Designing a minibinder for a Chitinophagaceae BT-3987-like protein

A lone tryptophan sits at a tyrosine-rich site on the target, a BT-3987-like N-terminal domain-containing protein from Chitinophagaceae. Every structure and outcome here comes from computational prediction, not measurement.

Target sequence: MKHIIKNTLPLLALTLVFTSCLKDHLAMDPAQSNNVIEFANTGANVSPATAIYPRFASDMGSLGTGDSATFNVNLSYSGAEMAPNDITVTLALDTAALRAYNDDLGTDYVAPPESVYKLATTAVIKKGTQVLQLKVAIINNDNFDFNVNYALPLKIAAVSSGVISGNYGLAIYSFAVRNVFDGVYEMTGTLTDNASSAITGNYPVETQLITYSGNSIALWDPVYAKAYGHIIRSGTGNSYYGYFSPVFAFDASGNVTVSNYFGDLAGPSKRSAALNPTGINKITYGADGHVEYFEVSYFMTQSGTTRTSFNEKFTYKRPR

Starting 64-residue binder: MPRPFTLDDLEPFIKERLLEYYTDEDGKVYAYFRNRDGELMLAVVDFDEDGDVDLFTFTRVAED

The two are predicted to dock like this:
Amino acid sequence: MKHIIKNTLPLLALTLVFTSCLKDHLAMDPAQSNNVIEFANTGANVSPATAIYPRFASDMGSLGTGDSATFNVNLSYSGAEMAPNDITVTLALDTAALRAYNDDLGTDYVAPPESVYKLATTAVIKKGTQVLQLKVAIINNDNFDFNVNYALPLKIAAVSSGVISGNYGLAIYSFAVRNVFDGVYEMTGTLTDNASSAITGNYPVETQLITYSGNSIALWDPVYAKAYGHIIRSGTGNSYYGYFSPVFAFDASGNVTVSNYFGDLAGPSKRSAALNPTGINKITYGADGHVEYFEVSYFMTQSGTTRTSFNEKFTYKRPR
Amino acid sequence: MPRPFTLDDLEPFIKERLLEYYTDEDGKVYAYFRNRDGELMLAVVDFDEDGDVDLFTFTRVAED
């Protein structure tokens, strides 16, 4: 019996050699590929296929003042093999690559100030593993600017062993933060247009109030315009005052104020938003401390003359 | 008295994405553009009695 088993071992060795010969005939055998060290996709690459660099986008959700949230940066020893030893990876920001990305795609990303993020500059892919998740913290502090499109242009600057990927050794990590007021709201109220009886309110309607600053939100129509604007009715149609969309700001005492997204004296008709001081102009929080609704009265003016009076309630429904 | 329409009367997001426009015999402007989702849109521009831009009415245009 042992001699029969020994005589069958040459057949197993021949099978292994045959398998090796098949792999040699397949010039692109994955088991023979060299591993590389690279940024691994933690989500969809949102860059077009022709883009100079990949971009991974994070929606951080709502983030209160002084709070932080995290997203992942994955490092990978990519290929058929596990890391044969601990591999120390050194990261750096490459702001020139971010500018090149913007030029390639017509985007306007800016690297965040060091004070608004935390990222380890070295990391170790452990022997016998392939993927390491690094957490990047984003901090909503006084240096965070909600009107800037932030992205971290990360580069693998050095590795203790192995080869850095040519294609994924650099990646753009964009992220977006919402304030705690951001969301989908039901808008109800009354509208009076001093110039036209054909213009009336479109109430009730669901709309979006989109983060404008740390304590303000701008009115966005997600359905018809897909733009900043206050939906109205003009006869039987849905319309918008040109160059006008309210921005609602909230102070620490819960007072509401208003401005025009398009600026003061905006557009050809010189439109502004002005608070109606006779309104309630207050935000109400629920028991959990989240916004429940706010009530605001305001005007659209044209060259300082009141055109339209709004008396509105915005009831929070859900995150957008 | 009324000011003539110019492209600067259009909001930047329309003007940046404008395909074509025309003015009808009543002075209304019809501006075709693509929104951020690539959908074909019509903006009808109404003017006040001074000839200044007043209202935009947006409609999605079927492409079939």

The binder's fourth strand pairs with the backbone of target Tyr240 and Gly242. Each design adds swaps to the working design, the best so far, and is compared with it.

1. What happens with Glu39Trp/Asp54Lys, in the binder's third and fourth strands? Prediction: The design ranks far worse and finds no reliable pose. Binder Glu39 had a salt bridge to target Lys226, and Asp54 had bridges to target Arg271 and Arg307. Losing both acids and bringing lysine near the arginines probably spoils the charge match.

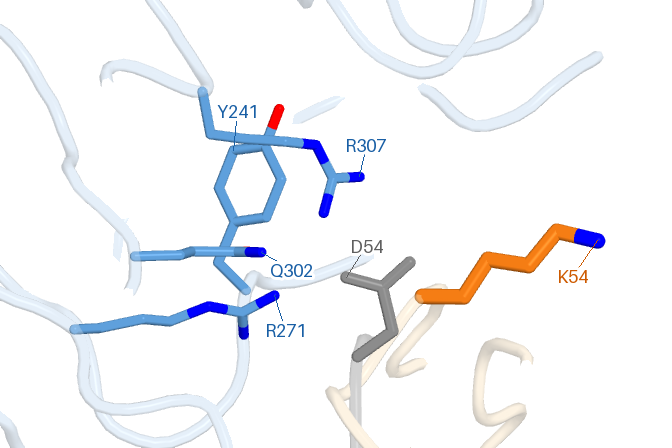
Asp54Lys overlaid on the earlier pose near Arg271 and Arg307, with the old side chain gray, the new orange and target residues blue. Throughout, dashed lines are the polar contacts of just the one model drawn; the description keeps to bonds found in a majority of the models.

2. How does the fourth strand take Leu55Tyr/Phe56Leu/Thr57Tyr? Prediction: It ranks far worse, with its placement uncertain. Originally, Leu55 rests against target Ile199 and Tyr241, Phe56 covers target Gly242, and Thr57 hydrogen-bonds to target Ser239. The tyrosines may crowd the strand, or leucine may replace the ring poorly.

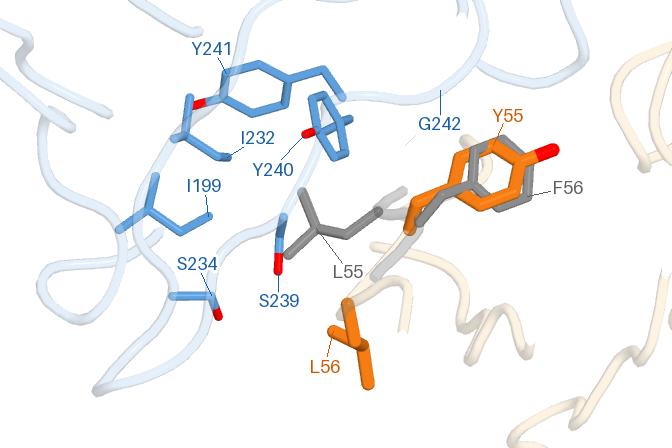
Leu55Tyr/Phe56Leu overlaid on the earlier pose near target Ile199, Tyr241 and Gly242.

3. What about Phe13Met/Asp48Phe/Phe56Tyr, in the helix, a loop and the fourth strand? Prediction: This combination ranks worse. Beforehand, Phe13 leans on target Ala227, Asp48 grazes target Ser269, and Phe56 pairs with target Tyr240. Without a dependable new pose, contacts cannot explain the decline.

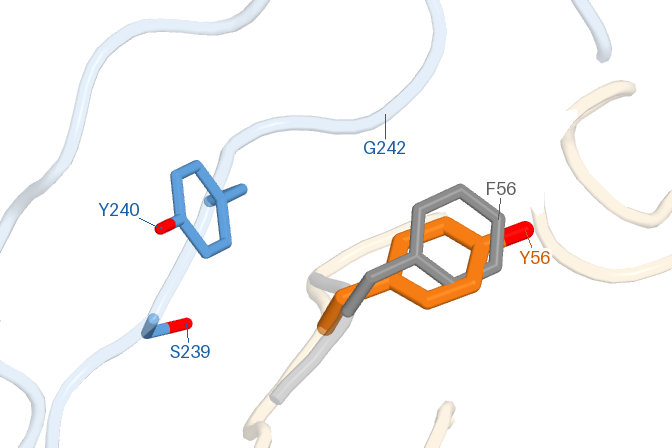
Phe56Tyr beside target Ser239, Tyr240 and Gly242.

4. Where does Glu11Ile/Asp52Asn/Asp54Ala leave the binder? Prediction: It ranks far worse and has no convincing pose. Loop residues Glu11 and Asp52 had met target Tyr243 and Pro268, respectively. Isoleucine cannot make glutamate's side-chain hydrogen bond, nor alanine the salt bridges of Asp54, so lost polar contacts are a likely cause.

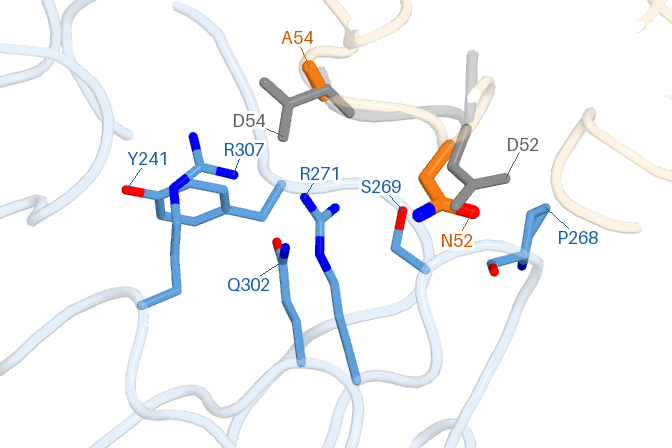
Asp52Asn/Asp54Ala overlaid on the earlier pose near target Pro268, Arg271 and Arg307.

5. How does Phe13His/Leu55Ile/Phe56Tyr fare? Prediction: It ranks better and becomes the working design. In the helix, His13 stays against target Ala227 and adds a hydrogen bond to target Tyr240. Ile55 trades target Ile199 for Tyr240 while keeping Tyr241, and binder Tyr56 retains its backbone pairing and now also presses against Tyr240. Isoleucine's preference for strands may help, but no swap can be credited alone.

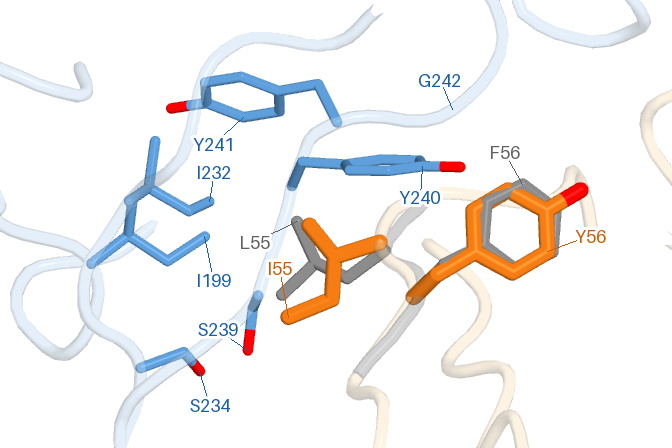
Leu55Ile/Phe56Tyr beside target Ile199, Tyr240, Tyr241 and Gly242.

6. What comes of Asn35Asp/Arg36Ile, where the second strand meets a loop? Prediction: The pair ranks better and is carried forward. Asn35 only brushed target Lys226, whereas Asp35 forms a salt bridge with it. Ile36 gives up arginine's hydrogen bond to that lysine's backbone but lies against both it and target Trp220. A more negative patch plausibly suits the lysine, although binder Arg60 now brings a like charge close.

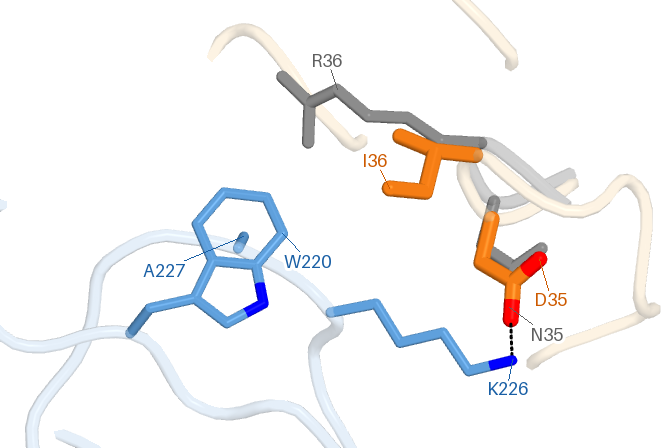
Asn35Asp/Arg36Ile beside target Trp220, Lys226 and Ala227.

7. What is the effect of His13Asp/Asp37Gln/Ile55Phe? Prediction: The result ranks far worse and cannot be placed reliably. His13 had contacted target Ala227 and Tyr240, loop residue Asp37 had bridged to target Lys226, and Ile55 had nestled against target Tyr240 and Tyr241. A missing ring, a lost salt bridge or added bulk could each contribute.

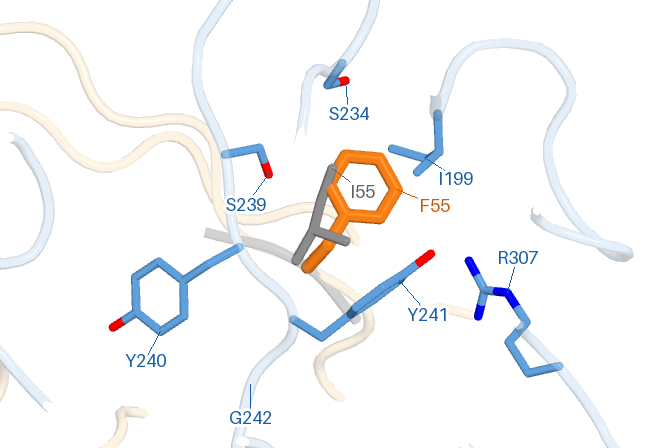
Ile55Phe beside target Ile199, Tyr240 and Tyr241.

8. And Ile14Val/Phe47Leu/Val53Pro? Prediction: This one ranks better, making it the working design. Just before the fourth strand, Pro53 settles against target Pro268, replacing valine's backbone hydrogen bond to target Ser269. Proline may stiffen this loop. Positions 14 and 47, in the helix and third strand, have no lasting target contact before or after, but could affect the fold. The gain comes despite the fourth strand losing some packing, including Ile55 against target Tyr240.

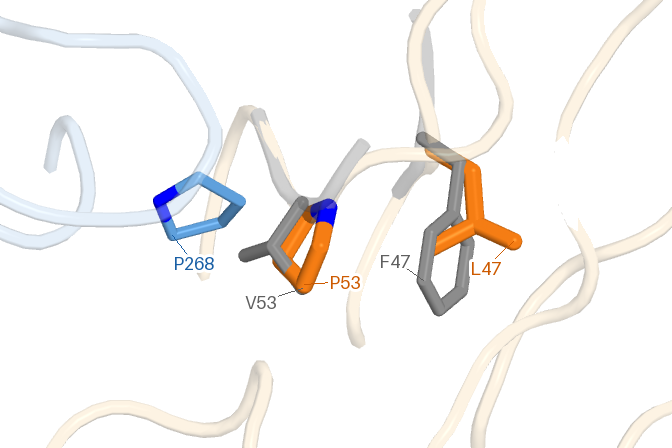
Phe47Leu/Val53Pro shown with target Pro268.

9. How does the binder respond to Glu11Lys/Asp54Pro/Phe58Val? Prediction: It ranks far worse, with no trustworthy pose. Glu11 had hydrogen-bonded to the backbone of target Tyr243, and Phe58 had covered target Ala225 and Tyr240. Proline at 54 lacks both a charge and a backbone NH, which may undo the salt bridges and strand pairing together.

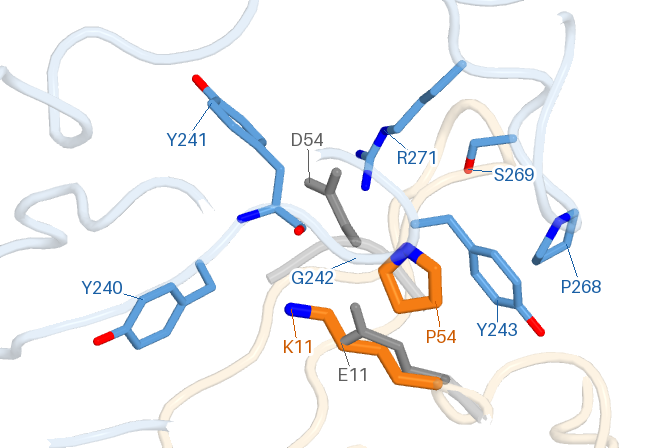
Glu11Lys/Asp54Pro overlaid on the earlier pose near target Gly242, Tyr243 and Arg271.

10. What follows from Ile36Gly/Tyr56Asn? Prediction: Together they rank far worse and leave the pose unresolved. Ile36 had rested on target Trp220, and Tyr56 on target Gly242. The smaller replacements probably offer too little nonpolar surface.

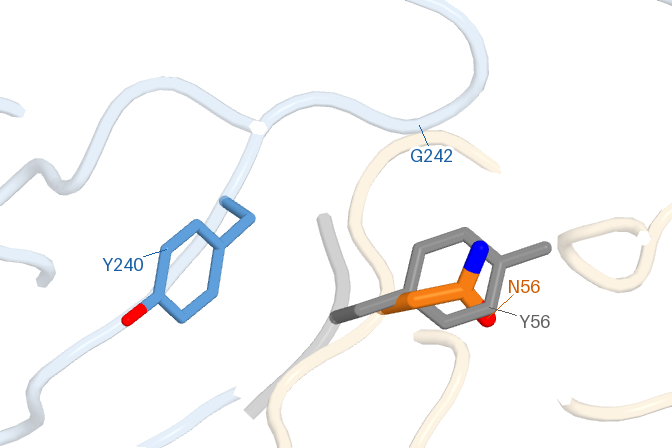
Tyr56Asn overlaid on the earlier pose near target Tyr240 and Gly242.

11. How does Asp9Glu/Asp54Met compare? Prediction: The design ranks far worse. Loop residue 9 still touches target Pro268. Met54 keeps a backbone hydrogen bond to target Arg271 but loses the salt bridges to Arg271 and Arg307 and the pairing with Gly242. That makes the swap at 54 the likelier cause.

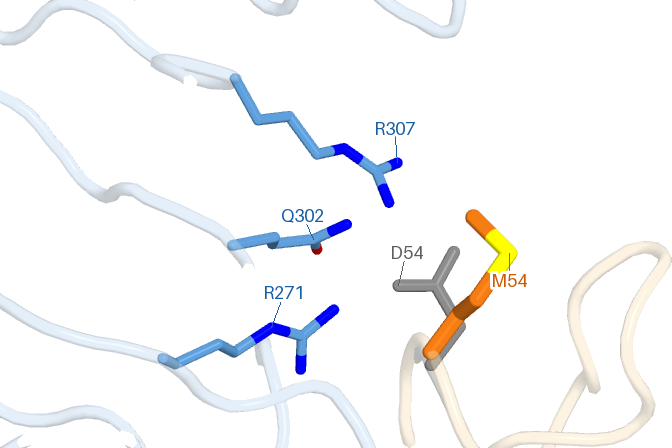
Asp54Met beside target Arg271, Gln302 and Arg307.

12. What does Asp9Ile/Ile55Val/Phe58Tyr do? Prediction: It ranks about the same, so the working design stands. Ile9 only skims target Pro268, Val55 keeps target Ile199 but loses Tyr241, and Tyr58 preserves phenylalanine's contacts. Gains elsewhere, including a backbone hydrogen bond from binder Asp8 to target Tyr243, may offset losses such as Asp54's pairing with target Gly242.

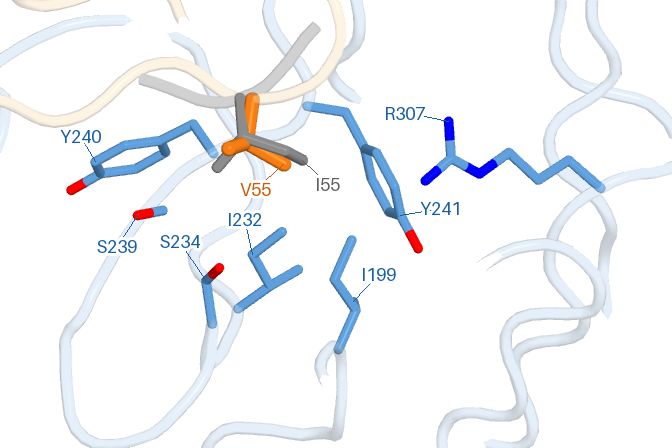
Ile55Val beside target Ile199, Ile232 and Tyr241.

13. Where does Arg3Lys/Asp54Ser/Ile55Arg land? Prediction: It ranks worse. Loop position 3 hardly reaches the target either way. Ser54 hydrogen-bonds to target Arg307 but lacks aspartate's salt bridges and strand pairing, while Arg55 keeps target Ile199 and exchanges Tyr241 for Ser234. Binder Thr57 also loses its bond to target Ser239. A neutral hydroxyl seems an incomplete substitute for the acid.

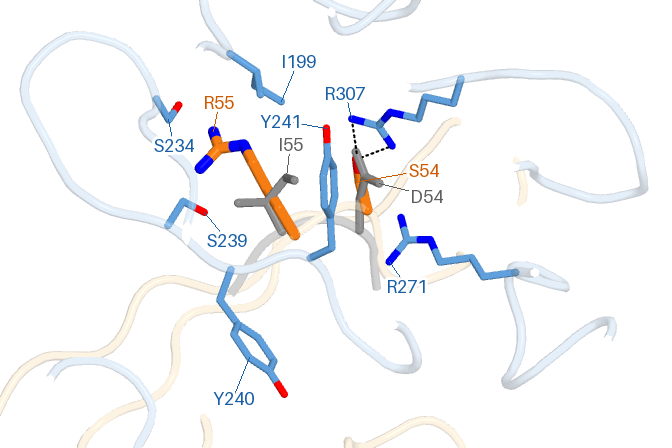
Asp54Ser/Ile55Arg beside target Ile199, Ser234, Arg271 and Arg307.

14. What happens with Leu10Asp/Ile55Val/Phe58Val? Prediction: This set ranks worse. Loop position 10 loses its backbone hydrogen bond to target Tyr243, and Val55 keeps target Tyr241 but not Ile199. Val58 shifts from target Ala225 to Tyr224, retains Tyr240 and pairs with the backbone of Asn238, which apparently does not make up the difference.

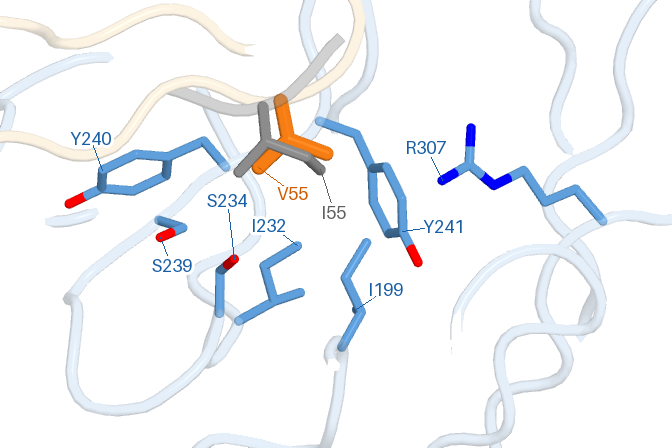
Ile55Val shown with target Ile199, Tyr240 and Tyr241.

The best overall is design 8, which ranks far better than the start and has a confidently predicted interface. It combines Phe13His/Leu55Ile/Phe56Tyr, Asn35Asp/Arg36Ile and Ile14Val/Phe47Leu/Val53Pro.

Final sequence: MPRPFTLDDLEPHVKERLLEYYTDEDGKVYAYFRDIDGELMLAVVDLDEDGDPDIYTFTRVAED

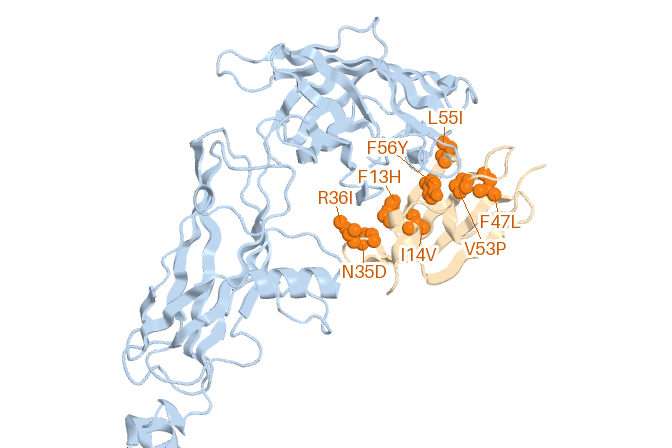
The final complex, with the target pale blue, the binder pale orange and side chains that differ from the start as orange spheres.

What does this target want from a binder? Because the swaps came in groups, preferences at single positions are inferences. The predictions favor a strand paired with target Tyr240 and Gly242, with aspartate at binder position 54 facing target Arg271 and Arg307. Along that strand, they favor a medium-sized aliphatic side chain at 55 and aromatic rings at 56 and 58, with proline just ahead at 53. Elsewhere, they favor acids at 35 and 37 around target Lys226, a nonpolar side chain at 36 against target Trp220, histidine at 13 by target Ala227, and hydrogen bonds from 10 and 11 to target Tyr243. They argue against replacing Asp54, putting a ring or positive charge at 55, or shrinking the side chains at 36, 56 and 58.